# Substitutions in a minibinder against a Chitiniphilus SRPBCC protein

The target was an SRPBCC domain-containing protein from Chitiniphilus, possibly just one domain of it. Its site combined a helical surface, several loops and a small part of a strand.

Target sequence: MNTDSDFVITRLLDAPRALVWQVHSDPAHLARWWGPKGCAIDVAKLDFTPGGLFHYAMRWQEQPPIWGRFVYREIEAPRHMVYVNSFADAQGGIVRNPWSATWPLEMLTTLTLEEEGAQTRLTIRSSPLTADEEEIRTFVAGHKSMEQGFSGTIEQLSDYLASLPRGA

Starting 64-residue minibinder: MSEEAESALQMFEFFRNIIEYRAENGDLSEDEAKEELEENEEYFRNFFKNLGDEEIFEEFLRRR

All structures and outcomes here were predicted, and none was measured. Each mutant was compared with the parent, meaning the best design up to that point. Substitutions always refer to the binder.

## 1. Position 22

The first mutant changed R to Q at position 22, in helix 1, removing a positive charge. The starting design could not be placed reliably on the target, so R22 had no known partners. Predicted binding was weaker. The mutant's placement was also uncertain, leaving the loss unexplained.

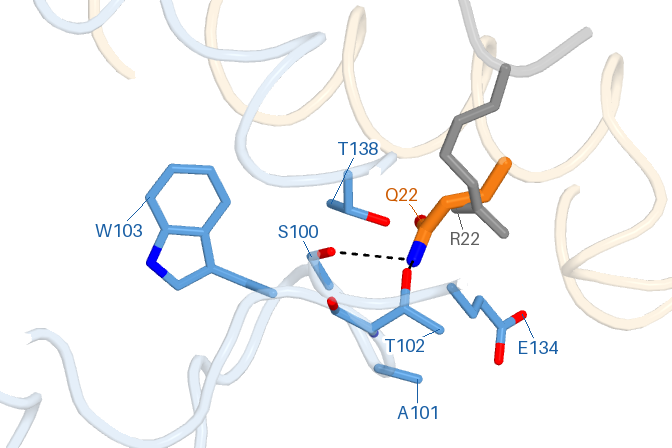
R to Q at position 22 near target T102, E134 and T138, with the old side chain gray, the new one orange and target residues blue. Only one of the repeated predictions is pictured each time, with dashes for its possible hydrogen bonds; the text counts only contacts that most of the models share.

## 2. Position 15

Helix 1 received a larger aromatic ring, F to W at position 15, where the old contacts were unknown. Predicted binding stayed about the same, and no dependable binding mode emerged.

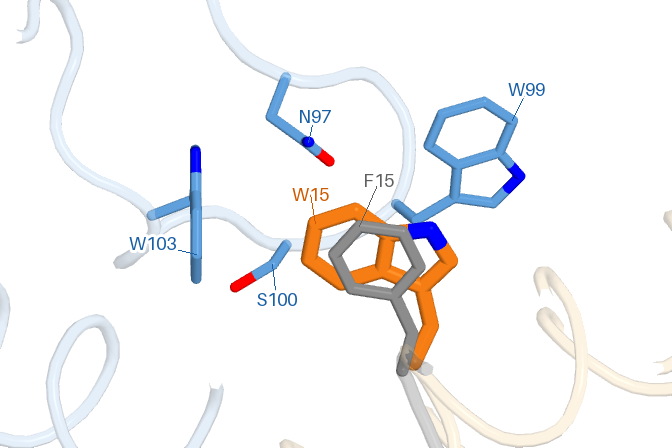
F to W at position 15, with target N97, W99, S100 and W103.

## 3. Positions 11 and 22

M to S at position 11 was paired with R to Y at position 22, both helix 1 residues without established partners. Together they weakened predicted binding. With the complex still unresolved, neither could be singled out.

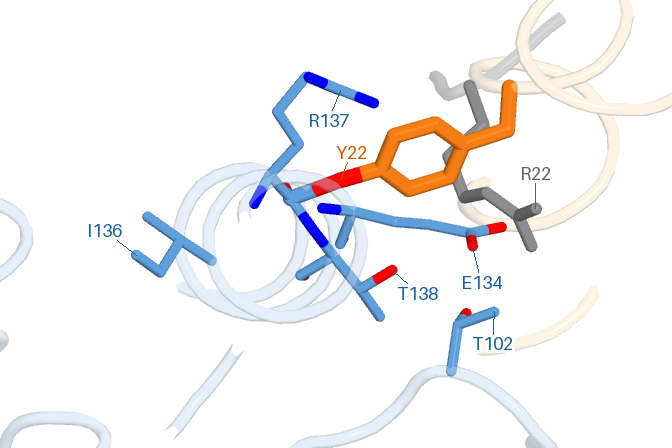
R to Y at position 22, with target T102, E134, R137 and T138.

## 4. Position 14

F to L at position 14 exchanged a helix 1 ring, of unknown contacts, for a smaller aliphatic group. The result was weaker predicted binding, with no trustworthy structure to explain it.

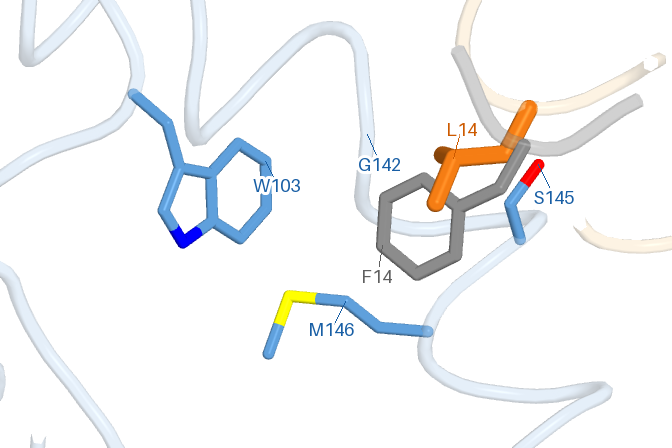
F to L at position 14, with target W103, G142, S145 and M146.

## 5. Positions 15 and 44

Two rings with undefined contacts became more polar: F to H at position 15 and, in helix 2, F to Y at position 44. Predicted binding weakened. Lost hydrophobicity may have mattered, but the arrangement remained too uncertain to tell.

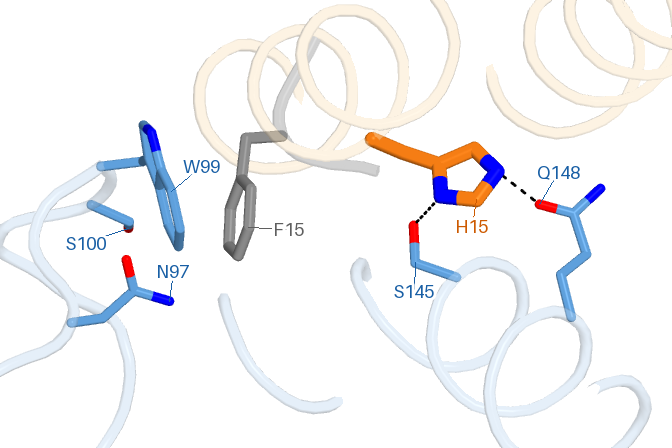
F to H at position 15, with target N97, W99 and S100.

## 6. Position 3

E to Q at position 3 neutralized a charge early in helix 1, again with no known partner. This made little difference to predicted binding, and the placement stayed doubtful.

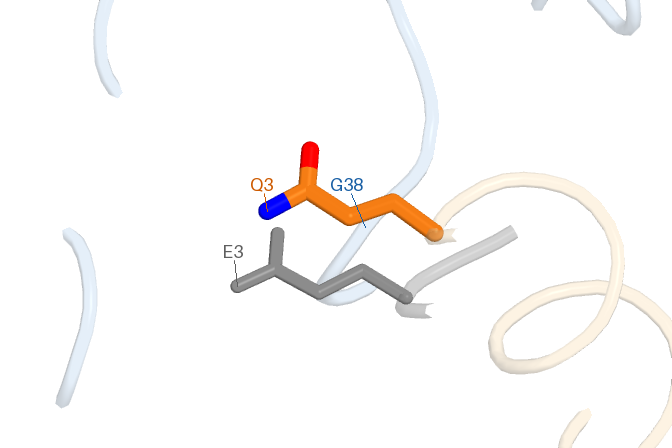
E to Q at position 3, with target G38.

## 7. Positions 4 and 15

E to D at position 4 and F to L at position 15 shrank two helix 1 side chains whose contacts were undetermined. The mutant was predicted to bind more weakly, and it offered no reliable interface to interpret.

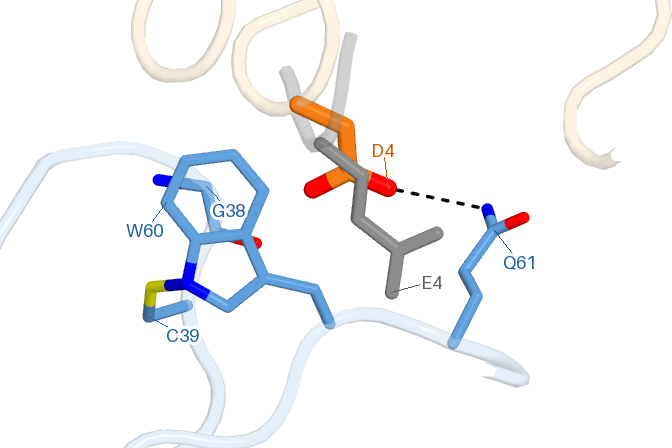
E to D at position 4, with target G38, C39, W60 and Q61.

## 8. Position 22

R to Y at position 22 was next made alone, with the arginine's partners still unknown. Weaker predicted binding followed, again without a credible placement. Both neutral replacements had fared poorly, hinting that arginine's charge or reach was useful. The starting design remained the parent.

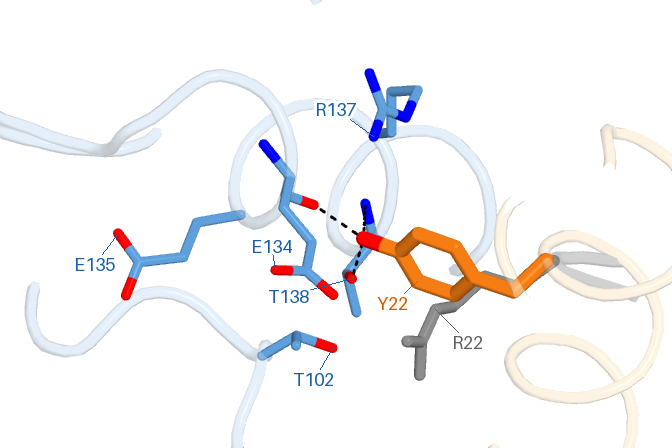
R to Y at position 22, with target T102, E134, R137 and T138.

## 9. Position 43

In helix 2, Y to K at position 43 replaced a ring that had no assignable contacts. Predicted binding was stronger, and the mutant became the parent. The binder could now be placed, with K43 against target W99. Lysine's long hydrocarbon stem can lie along a tryptophan ring, and perhaps fitted there more easily than tyrosine.

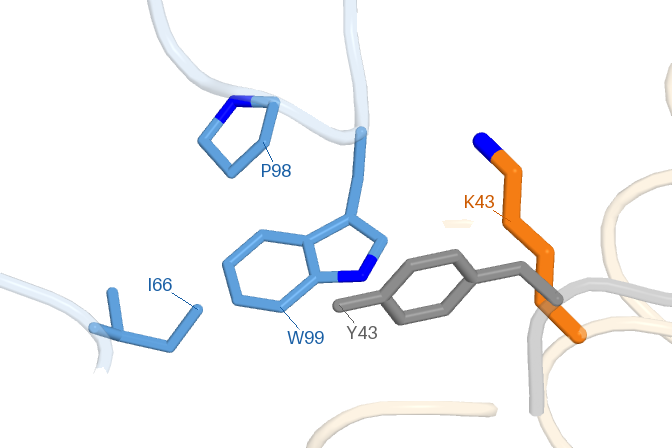
Y to K at position 43, with target I66, P98 and W99.

## 10. Position 21

The next substitution was Y to E at position 21, in helix 1, where tyrosine rested on target R137 and A141. Predicted binding became much stronger, and E21 was carried forward.

The glutamate touched only A141. Binder F14 gained a backbone hydrogen bond to target S145, while binder R22 gained a hydrogen bond to T102 and packing against T138. Binder F14 and I18 lost contact with target G142 and T138, respectively. Removing the bulky ring may have let the helix settle differently. Negative charge near R137 might also have helped, although E21 formed no salt bridge.

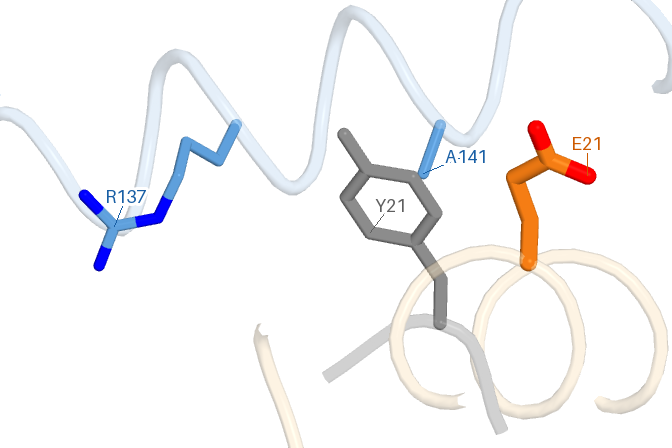
Y to E at position 21, with target R137 and A141.

## 11. Positions 17 and 47

This mutant combined N to D at position 17 with F to W at position 47. In helix 1, N17 grazed target S145 and Q148. In helix 2, F47 lay against W60 and Q63, with a backbone hydrogen bond to Q63.

Predicted binding was essentially unchanged, so the parent stood. D17 only brushed S145, while W47 kept the old contacts and reached W99. Binder K43 gained a hydrogen bond to the target W99 backbone, but binder L51 left W60, so gains and losses may have cancelled.

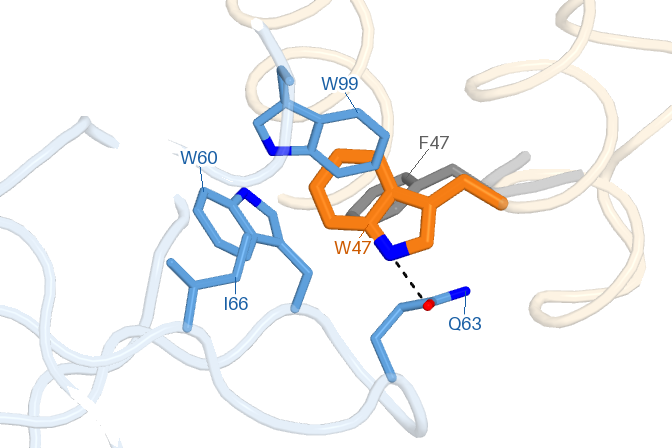
F to W at position 47, with target W60, Q63, I66 and W99.

## 12. Positions 3 and 50

E to H at position 3 accompanied N to Q at position 50, in helix 2. The old residues made only glancing contacts, E3 with target K37 and G38, and N50 with E62 and Q63.

No appreciable change in predicted binding resulted, and neither was kept. H3 lay against G38, and Q50 packed against Q63 with a backbone hydrogen bond. However, hydrogen bonds from binder S7 to target K37 and from binder F47 to Q63 disappeared, suggesting an even trade.

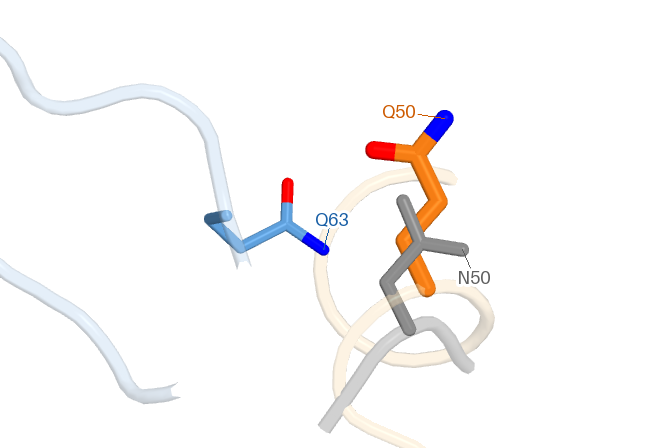
N to Q at position 50, with target Q63.

## 13. Positions 4 and 15

E to A at position 4 was combined with F to W at position 15. E4 contacted target W60 and hydrogen-bonded to Q61, while F15 sat against N97, W99 and S100.

The pair strengthened predicted binding and gave a new parent. A4 still touched W60 and Q61, without the hydrogen bond. W15 kept its predecessor's neighbors and added target W103, which binder F14 relinquished, and binder I18 gained S145. The larger ring plausibly filled this loop surface better, while alanine favors helices. Neither could take sole credit, especially as W15 alone had been neutral in the starting design.

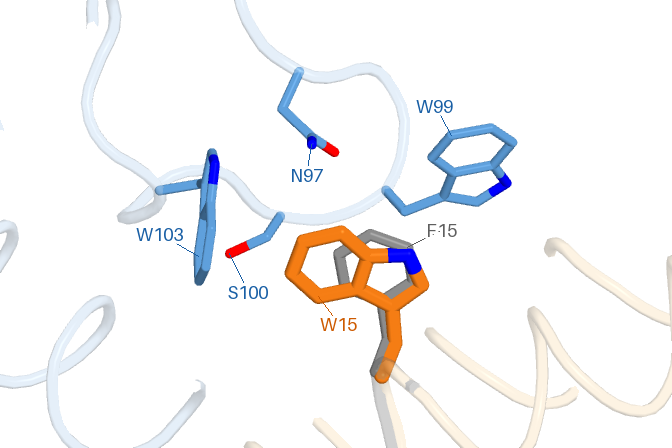
F to W at position 15, with target N97, W99, S100 and W103.

## 14. Positions 18 and 29

The substitutions were I to V at position 18 and S to T at position 29. I18, in helix 1, nestled against target W103, A141, G142 and S145, whereas loop residue S29 had no persistent partner.

Predicted binding held level, and the parent was retained. The shorter V18 only skimmed the target helix, and T29 remained uninvolved. Binder F14 regained W103, possibly compensating.

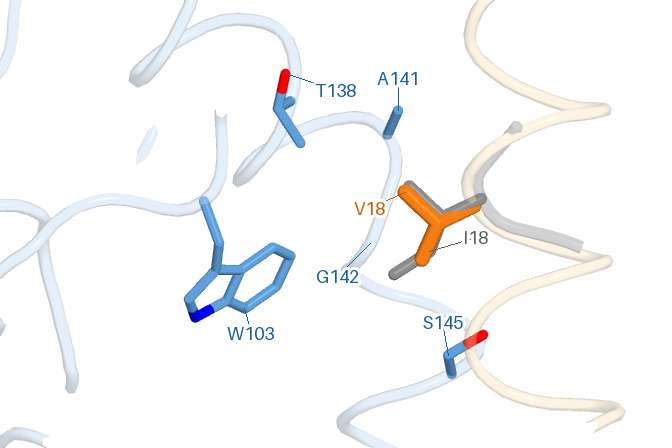
I to V at position 18, with target W103, T138, A141, G142 and S145.

## 15. Positions 3 and 47

E to N at position 3 came with F to I at position 47. E3 had brushed target G38, and F47 had covered W60 and Q63.

This mutant's predicted binding was weaker, and it was dropped. N3 packed against G38, but I47 made only faint contact with W99. Binder M11 also lost target W60, and binder N50 lost Q63. Since other changes at position 3 had been tolerated, the missing ring was the likelier cause, though it was not isolated.

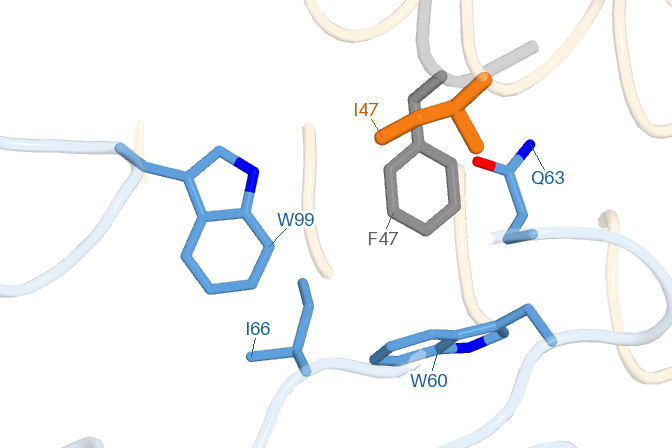
F to I at position 47, with target W60, Q63, I66 and W99.

## 16. Positions 22 and 27

R to Q at position 22 was joined by D to E at position 27, in the binder's loop. R22 hydrogen-bonded to target T102 and T138 and formed a salt bridge with E134. D27 formed another with R137.

Predicted binding weakened, leaving the parent in place. Q22 kept only the T138 hydrogen bond, E27 touched R137 without bridging, and binder I18 lost S145. Losing both charge pairs probably explained the decline: glutamine is uncharged, and the longer glutamate may have misplaced its carboxylate.

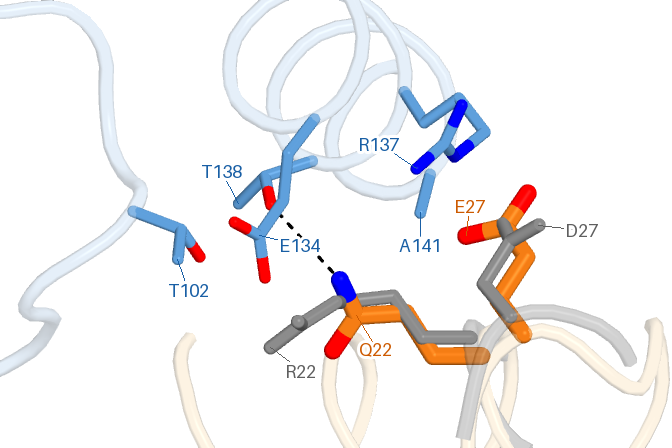
R to Q at position 22 and D to E at position 27, with target T102, E134, R137 and T138.

## 17. Positions 40 and 64

N to L at position 40, in helix 2, was paired with R to N at position 64, the C terminus. Neither old residue touched the target consistently.

Stronger predicted binding made this the parent. L40 packed against target W99, and binder K43 gained a hydrogen bond to the target P98 backbone. N64 found no steady partner. Hydrophobic cover for W99 was the likelier benefit, although the substitutions were not separated.

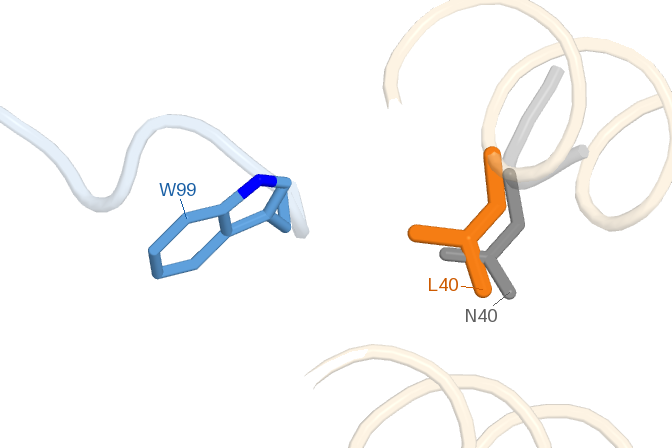
N to L at position 40, with target W99.

## 18. Position 40

L to K at position 40 introduced a charge where leucine met target W99. Predicted binding was weaker, so leucine stayed. K40 still packed against W99 and hydrogen-bonded to its backbone. Binder F14 gained W103 and F47 a backbone hydrogen bond to Q63, but I18 lost S145 and R22 its T138 hydrogen bond. A nonpolar side chain apparently suited this spot better, perhaps because partly burying a charge is costly.

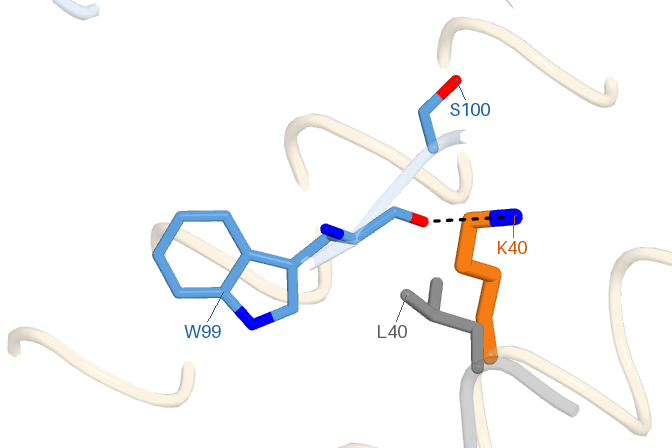
L to K at position 40, with target W99 and S100.

## 19. Position 47

F to W at position 47 was made alone, enlarging the ring that lay against target W60 and Q63. Predicted binding was much as before, and F47 was retained. W47 additionally reached I66 and W99, and binder M11 gained target P36, while binder N50 lost Q63. Either ring seemed adequate here.

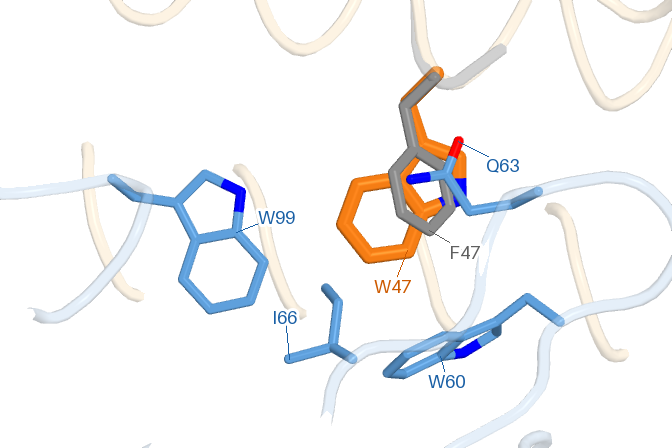
F to W at position 47, with target W60, Q63, I66 and W99.

## What the predictions favored

The best design was mutant 17, which carried A4, W15, E21, L40, K43 and N64. Its predicted binding was much stronger than the starting design's, and its interface was modelled with confidence.

Final sequence: MSEAAESALQMFEFWRNIIEERAENGDLSEDEAKEELEELEEKFRNFFKNLGDEEIFEEFLRRN

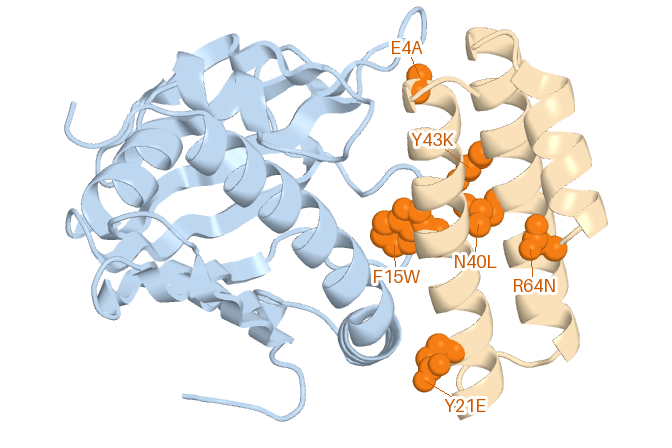
The whole final complex, with the target pale blue, the binder pale orange and side chains differing from the start as orange spheres.

The predictions favored covering the target's tryptophans. Binder M11, W15, L40, K43 and F44 surrounded target W99, while W15 and I18 met W103. Binder A4, M11, F47 and L51 covered W60, to which S7 hydrogen-bonded. Aromatic rings were preferred at positions 15 and 47, leucine at 40 and lysine at 43.

Along the target helix, the favored arrangement set binder F14 against S145 and M146, glutamate at position 21 beside A141, and binder R22 and D27 in salt bridges with E134 and R137. The predictions argued against tyrosine at 21 or 43, lysine at 40, leucine at 14 and replacing R22, and more tentatively against smaller side chains at 15 or 47. Extra contacts alone did not ensure stronger predicted binding.